An arginine on one helix of the target, a turn away from an aspartate, was the most distinctive residue of this site, offering both a positive tip and a long stem to lean on. The target was an ATP cone domain-containing protein from Bacteroidales, possibly just one domain of it, and the binder was a nanobody.

Target sequence: MIQTVIKRDGRIVGFNEEKIATAIRKAMLHTENGEDRELIRQITDHISFKGDTQMTGEAIQDAVELELMNSSRKDVAQKYIAYRNQRSIARKAKTRDMFLEIINIK

Starting nanobody: DVQLVESGGGVVQPGGSLRLSCVASGYTFSGNEVGWYRQAPGKEREKVAHIGSTGKTGYADSAKGRFTISRDESKNTVYLQMNSLRPEDTAAYYCRAFDLDATKTYWGQGTLVTVSS

Folding the sequences together gives this model.
Amino acid sequence: MIQTVIKRDGRIVGFNEEKIATAIRKAMLHTENGEDRELIRQITDHISFKGDTQMTGEAIQDAVELELMNSSRKDVAQKYIAYRNQRSIARKAKTRDMFLEIINIK
Amino acid sequence: DVQLVESGGGVVQPGGSLRLSCVASGYTFSGNEVGWYRQAPGKEREKVAHIGSTGKTGYADSAKGRFTISRDESKNTVYLQMNSLRPEDTAAYYCRAFDLDATKTYWGQGTLVTVSS
Repeated sequence: MIQTVIKRDGRIVGFNEEKIATAIRKAMLHTENGEDRELIRQITDHISFKGDTQMTGEAIQDAVELELMNSSRKDVAQKYIAYRNQRSIARKAKTRDMFLEIINIK
Repeated sequence: DVQLVESGGGVVQPGGSLRLSCVASGYTFSGNEVGWYRQAPGKEREKVAHIGSTGKTGYADSAKGRFTISRDESKNTVYLQMNSLRPEDTAAYYCRAFDLDATKTYWGQGTLVTVSS
């Protein structure tokens, strides 16, 4: 069960399942097929319980992408990956900010 | 209007047991994520137990083998059974629920547990 997230600067913060669920939901809302609340719950639970006690934000994002790619909603996986890739070109110092943008915005 | 109300806290000797309850109104626990958190004075709030929307349970290392989370859907209540209590378990205990439909997190006001001889 995931408990903490390691930031790039070495700080350790609490893991928040709400941020994963919100990020997946926002990605779904940018697809033509829309939101699937049951799939959001299943993926969020699976990541939360199967993850290591402490994980990096990048490892959590990788886990989300893998779960979406293994699901019936590969359209959501494409949106999630594309947005993440666009933001990753920006700056190293903003990896944490980019993760928060994916989870909390658009 | 959503409220979570914790109860069952108190003062207990080391090795003792307590059962915490979290009763919801305006919200249904069935099919949703629910967790128990605690905060000792001067420390950050930490998750101790979780029951996921699919019914899977998980525990912090400090709680494994001693604490059990369960859900009673007929009473709209989530429980935390705490056994073999230790002084380091002394904290305010909070129930937390996440409502995906509303995209909102709800917290109870907390119940105090003191483990002291």

Every structure and outcome here came from computation, and nothing was measured. Numbering runs sequentially along each chain, without an antibody scheme.

That arginine, Arg41, shared its helix with Arg37, Ile40, Asp45 and Phe49, while a second target helix carried Glu17, Glu18, Ala21, Thr22 and Arg25. Each variant was built on the working design, the best so far, and compared with it. Swapped residues always belong to the binder, and the partners they touch to the target.

## Positions 33 and 98

The first variant had aspartate in place of Glu33, which sat near the like-charged Asp45, and arginine in place of Phe98, which rested on Glu18 and Ala21. The pair was predicted to be deleterious. No reliable pose emerged, leaving the cause open, although aspartate preserved the unwelcome negative charge.

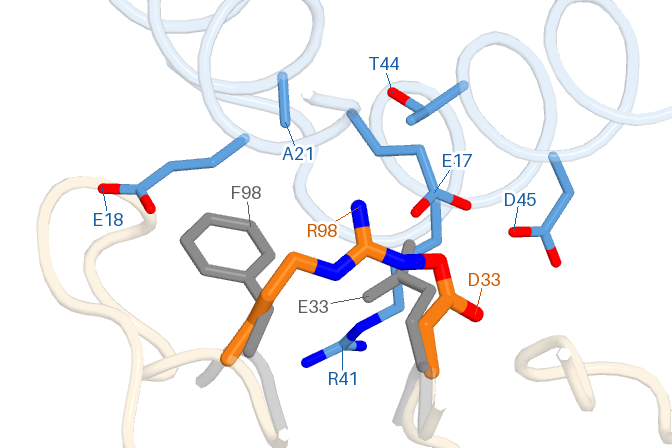
Asp33 and Arg98, laid onto the earlier pose near target Glu17, Glu18, Ala21 and Asp45, with old side chains gray, new ones orange and target residues blue. Dashes in these pictures mark polar contacts in a single prediction; only those that persist from model to model count as bonds in the text.

## Positions 101 and 105

In CDR3, alanine went in place of Asp101, the salt-bridge partner of Arg37 and Arg41, and lysine in place of Thr105, which hydrogen-bonded to Glu18. The predicted effect was deleterious, with no dependable docking. Alanine cannot pair with arginines, but either swap could have been responsible.

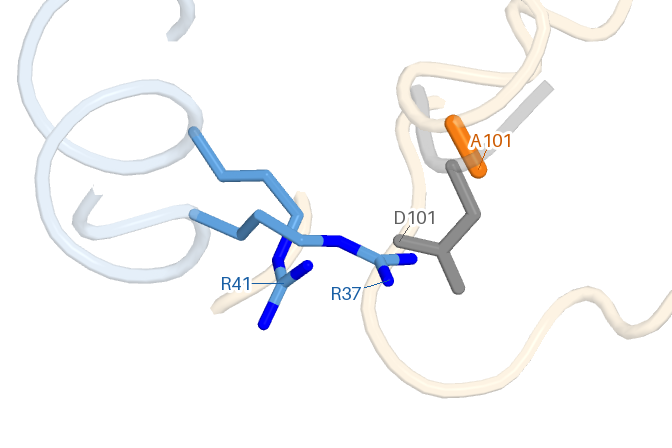
Alanine in place of Asp101, beside target Arg37 and Arg41.

## Glutamine at 31

Glutamine stood in place of Gly31, a CDR1 residue with a backbone hydrogen bond to Arg41. This was predicted to be deleterious. The binder's placement became uncertain; perhaps the bond required a backbone shape that glycine adopts most easily.

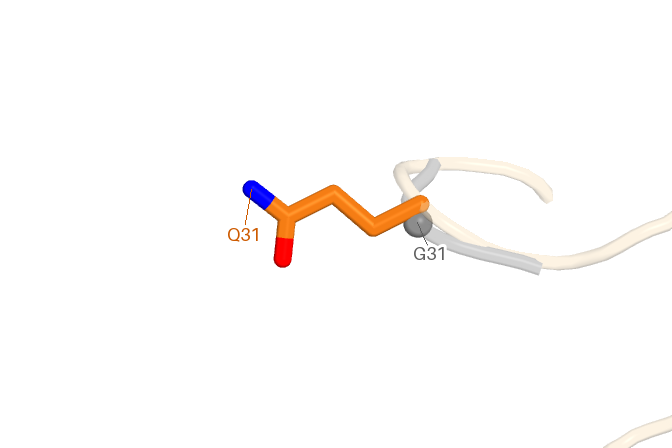
Glutamine in place of Gly31, laid onto the earlier pose, with no target residue near enough to draw.

## Proline at 100

Leu100 in CDR3 lay against Arg37, Ile40 and Arg41. Proline in place of this leucine was predicted to be deleterious and gave no trustworthy complex. Leucine probably fitted the nonpolar patch of isoleucine and arginine stems, whereas proline reaches less far and constrains the loop.

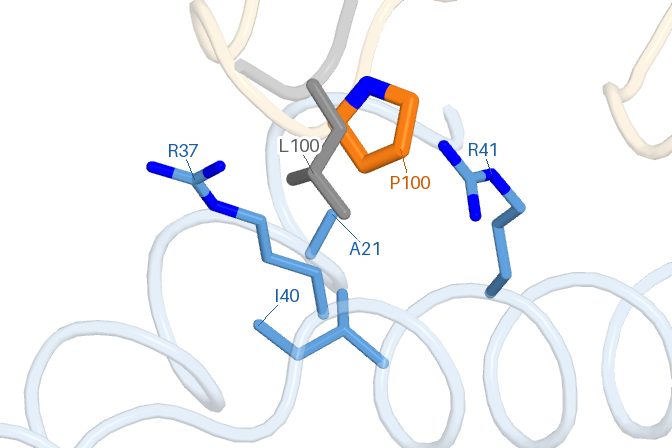
Proline in place of Leu100, with target Ala21, Arg37, Ile40 and Arg41.

## Positions 33 and 52

This variant combined tryptophan in place of Glu33, near Asp45, with leucine in place of Gly52, which grazed Asp45 and Phe49. It was predicted to be neutral and was not kept. Trp33 pressed against Glu17, Arg41, Thr44 and Asp45, hydrogen-bonding to the last, and Leu52 also met Asp45. However, the binder's His50 left Phe49, so gains and losses may have cancelled.

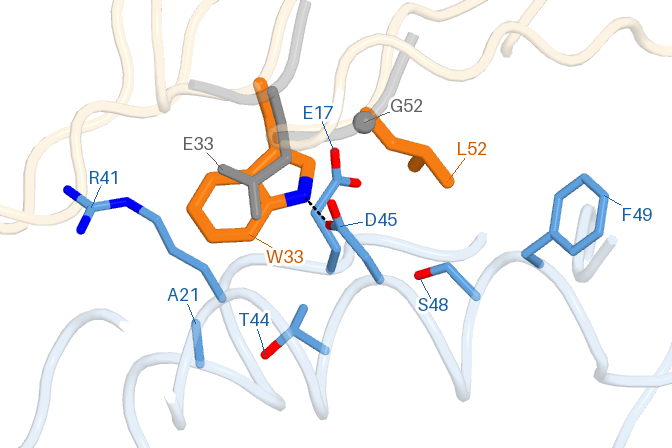
Trp33 and Leu52 among target Glu17, Arg41, Thr44, Asp45 and Phe49.

## Positions 52 and 58

Leucine in place of Gly52 returned, now with asparagine in place of Gly58, which brushed Met1 and Phe49. Together they were predicted to be deleterious, and no pose was convincing. Since Leu52 had been tolerated alongside Trp33, suspicion fell on Asn58, without proof.

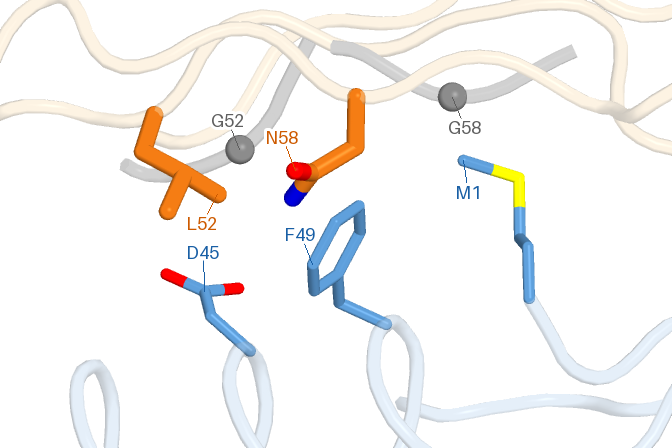
Leu52 and Asn58 near target Met1, Asp45 and Phe49.

## Tyrosine at 100

With tyrosine in place of Leu100, an aromatic ring faced the patch of Arg37, Ile40 and Arg41. The swap was predicted to be deleterious. The complex was poorly defined, as with proline, suggesting that the patch suited leucine's particular size and flexibility.

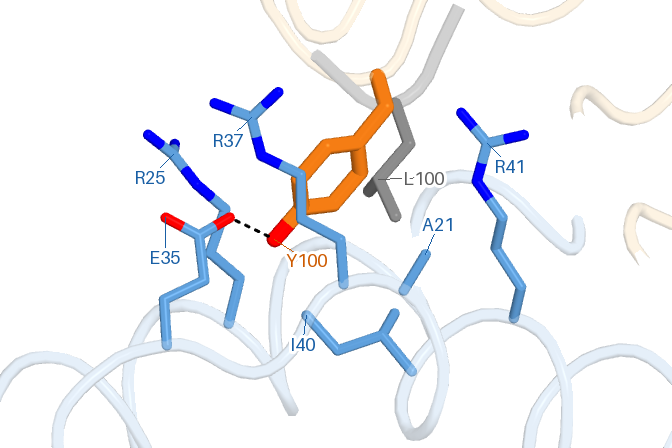
Tyrosine in place of Leu100, surrounded by target Ala21, Arg25, Arg37, Ile40 and Arg41.

## Positions 31 and 103

Tyrosine in place of Gly31, the backbone partner of Arg41, came with isoleucine in place of Thr103, which only skimmed Thr22 and Arg25. The prediction was deleterious, without a settled pose. Losing the glycine may have been enough, but the swaps were not separated.

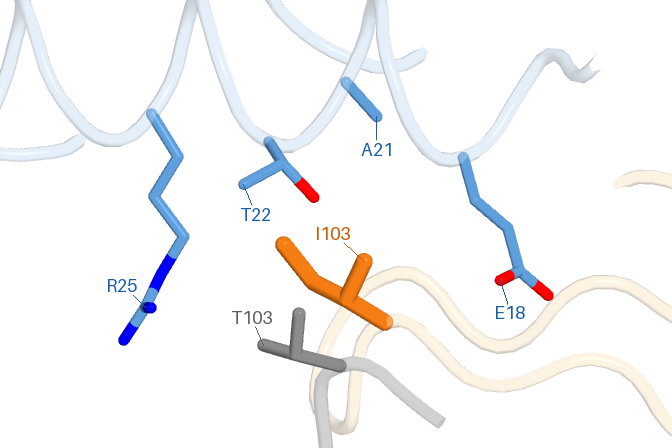
Isoleucine in place of Thr103, near target Glu18, Ala21, Thr22 and Arg25.

## Positions 96 and 98

Arg96 hydrogen-bonded to Asn16 and formed salt bridges with Glu17 and Glu18, while Phe98 covered Glu18 and Ala21. Methionine in place of Arg96 and isoleucine in place of Phe98 were jointly predicted to be deleterious. No credible pose remained, plausibly because a complementary charge and a flat ring disappeared together.

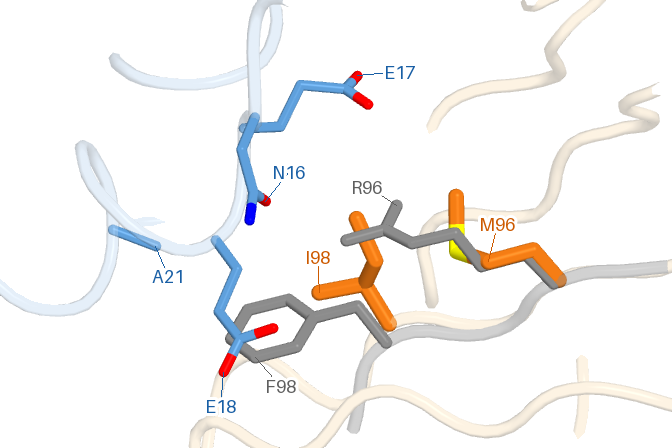
Met96 and Ile98, laid onto the earlier pose by target Asn16, Glu17, Glu18 and Ala21.

## Positions 101 and 103

Proline in place of Asp101 removed the acid facing Arg37 and Arg41, and aspartate in place of Thr103 added one at the fringe of Thr22 and Arg25. This was predicted to be deleterious. Docking was unreliable; the relocated charge may not have compensated, or proline may have distorted CDR3.

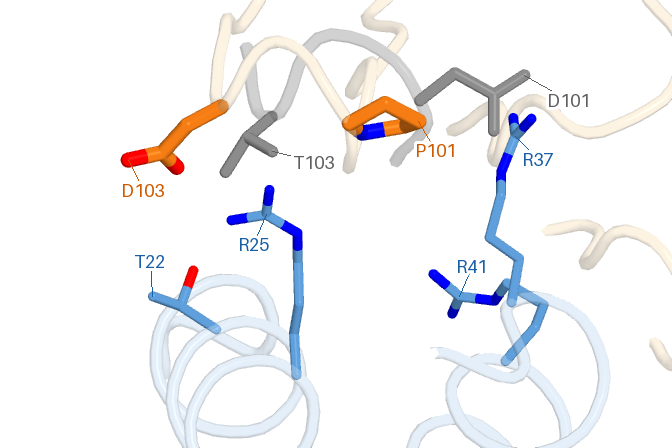
Pro101 and Asp103 with target Thr22, Arg25, Arg37 and Arg41.

## Positions 54 and 100

Tyrosine went in place of Thr54, which hydrogen-bonded to Asp45 through backbone and side chain, and in place of Leu100, beside Arg37, Ile40 and Arg41. A deleterious effect was predicted, with no firm pose. Tyr100 had already fared poorly alone, so little could be learned about position 54.

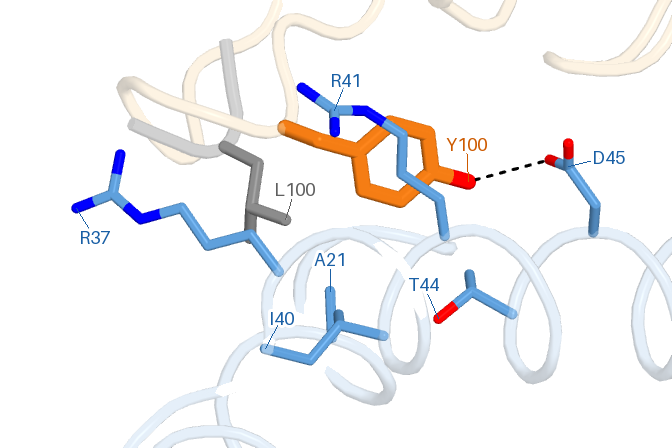
Tyrosine in place of Leu100, near target Arg37, Ile40, Arg41 and Asp45.

## Positions 51 and 103

Leucine in place of Ile51, which had no lasting target contact, accompanied glutamate in place of Thr103, at the edge of Thr22 and Arg25. The variant was predicted to be beneficial and became the working design. Glu103 formed a salt bridge with Arg25, a likely but unisolated contributor, while Leu51 stayed clear of the target.

Elsewhere, the binder's Thr54 settled against Arg41 and Asp45. On the other hand, its Phe98 left Ala21, its Asp101 lost the bridge to Arg41, and its Glu33 came close to the like-charged Glu18.

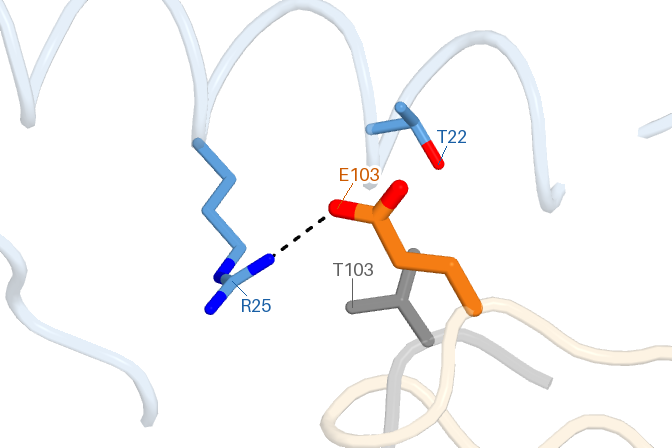
Glutamate in place of Thr103, with target Thr22 and Arg25.

## Positions 53 and 59

Asparagine was put in place of Ser53, which leaned on Arg41 and bonded to Asp45 through backbone and side chain, and isoleucine in place of Tyr59, which grazed Met1. The combination was predicted to be deleterious. Ile59 still grazed Met1, and the binder's Arg96 regained a bond to Asn16. But Asn53 lacked the side-chain bond to Asp45, and neighboring Thr54 stopped packing there, suggesting that a small hydroxyl fitted better.

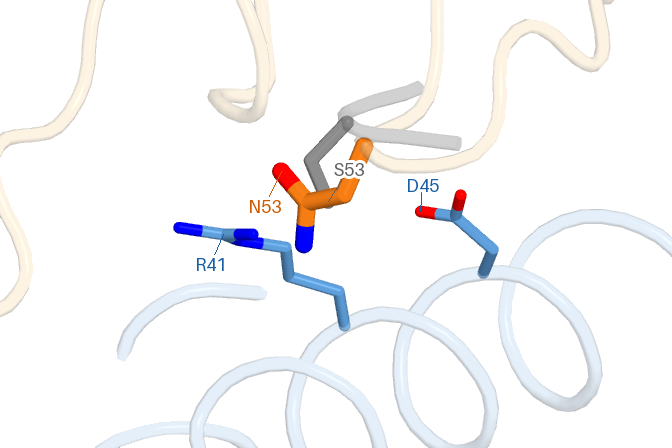
Asparagine in place of Ser53, beside target Arg41 and Asp45.

## Positions 53 and 96

Next came arginine in place of Ser53, against Arg41 and Asp45, and asparagine in place of Arg96, then bridged to Glu18. These swaps were predicted to be strongly deleterious. With no secure pose to inspect, crowding beside Arg41 and the lost salt bridge both remained possible causes.

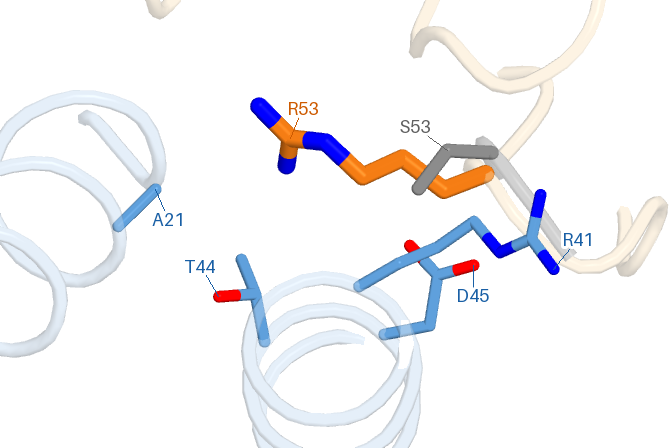
Arginine in place of Ser53, near target Ala21, Arg41, Thr44 and Asp45.

## Positions 33 and 102

Glu33 now lay near the target's Glu17, Glu18 and Asp45. Glycine in place of Glu33, with leucine in place of Ala102, which had no persistent contact, was predicted to be strongly beneficial, and both were carried forward. Gly33 only brushed Glu17, and Leu102 found no steady partner. The binder's Arg96 bonded to Asn16, while its Lys47 lost a salt bridge to Glu17. Relief of charge repulsion was the likeliest explanation, though neither swap was tested alone.

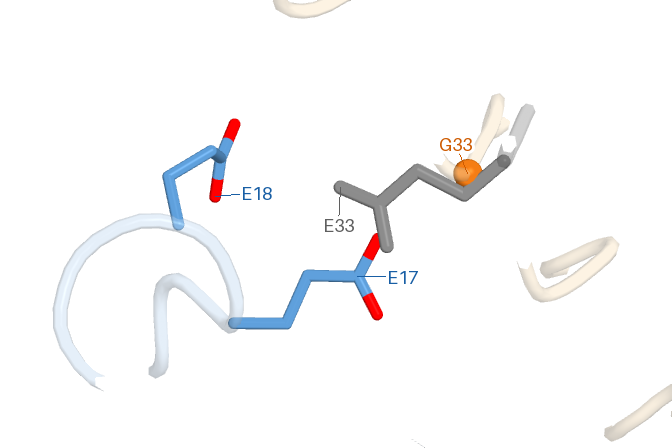
Glycine in place of Glu33, near target Glu17 and Glu18.

## Alanine at 58

Alanine in place of Gly58 added just a methyl group where CDR2 lightly touched Met1 and Phe49. It was predicted to be strongly deleterious. Ala58 packed against Phe49, and the binder's Lys47 and Arg96 gained salt bridges to Glu17, while its His50 lost a hydrogen bond to that glutamate. These contacts did not explain so large a drop; possibly the position needed glycine's small size or backbone freedom.

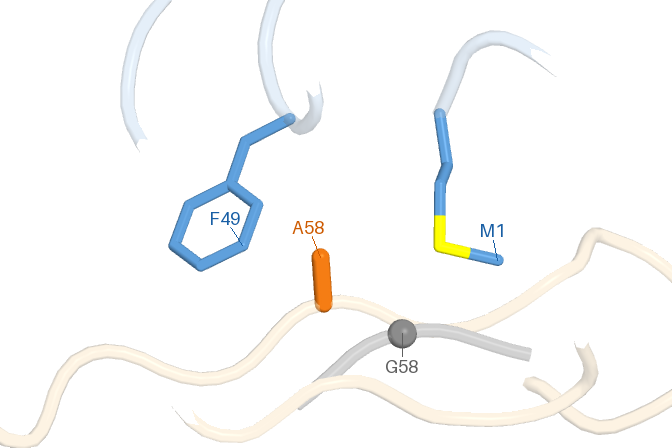
Alanine in place of Gly58, with target Met1 and Phe49.

## Tyrosine at 31

Tyrosine in place of Gly31, still bonded to Arg41 through its backbone, was now tried alone. The predicted result was deleterious. Tyr31 merely grazed Arg41 and the bond was gone, supporting the idea that glycine allowed the loop its close approach.

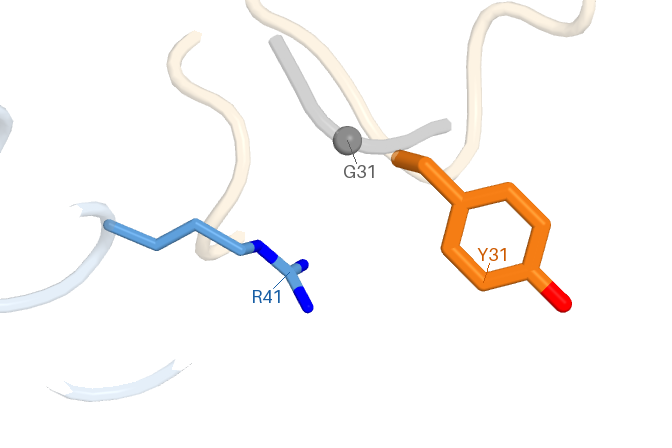
Tyrosine in place of Gly31, beside target Arg41.

## Tryptophan at 98

Phe98 by this stage rested only on Glu18. Tryptophan in place of Phe98 was predicted to be beneficial and joined the working design. Trp98 spread across Glu17, Glu18 and Ala21 and hydrogen-bonded to Glu17. Its broader ring probably covered more of the helix, while its ring NH offered a donor that phenylalanine lacks.

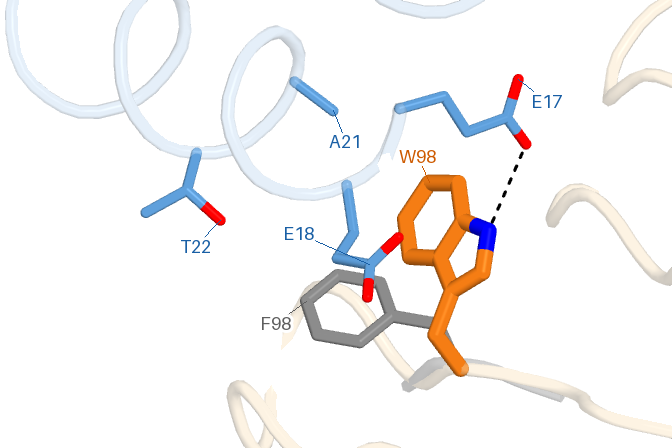
Tryptophan in place of Phe98, with target Glu17, Glu18, Ala21 and Thr22.

## Positions 54 and 96

Serine went in place of Thr54, which packed against Arg41, Gln42 and Asp45 and bonded to Asp45, and lysine in place of Arg96, which engaged Asn16 and Glu18. Though conservative, the pair was predicted to be strongly deleterious. Ser54 kept the hydrogen bonds but lost the packing, and Lys96 kept the Glu18 bridge but lost Asn16. Threonine's methyl, arginine's branched tip, or both may have mattered.

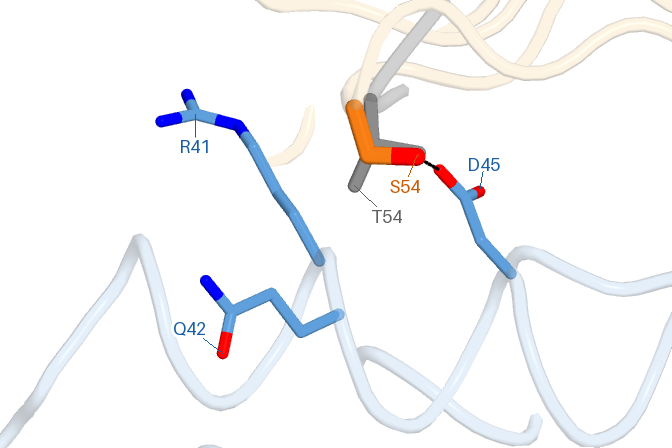
Serine in place of Thr54, near target Arg41, Gln42 and Asp45.

## What the predictions favor

The best design overall carried Gly33, Leu51, Trp98, Leu102 and Glu103. Its modelled interface was confident, and it was predicted to be far better than the start.

Final nanobody: DVQLVESGGGVVQPGGSLRLSCVASGYTFSGNGVGWYRQAPGKEREKVAHLGSTGKTGYADSAKGRFTISRDESKNTVYLQMNSLRPEDTAAYYCRAWDLDLEKTYWGQGTLVTVSS

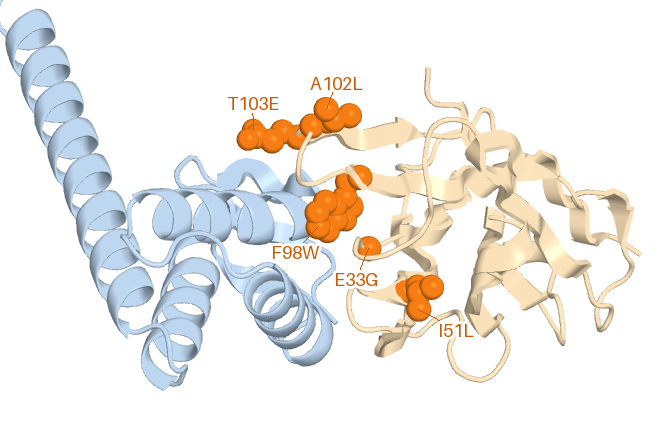
The final complex, with target pale blue, binder pale orange and side chains differing from the start as orange spheres.

Along the target's Arg41 and Asp45 helix, the predictions favored compact binder residues: glycine at 31 for the backbone bond to Arg41, serine at 53 and threonine at 54 against Asp45, and glycine at 58 near Phe49. The binder's His50 and Lys56 covered Phe49, and its framework Lys47 reached Met1 and Gln3, though none was swapped.

Facing the target's Asn16, Glu17 and Glu18, they favored hydrogen-bond donors: arginine at 96, tryptophan at 98 and threonine at 105. Leucine at 100 suited the patch around Ile40, and aspartate at 101 paired with Arg37 despite lying near the target's Glu35. Glutamate at 103 was also favored, although it ended up against Thr22 without its earlier Arg25 bridge. Among swapped positions, only the preferences at 31, 58, 98 and 100 rested on single swaps.

The predictions argued against an acid at binder position 33, proline or tyrosine at 100, and added side chains at 31 or 58, even where a swap brought new contacts.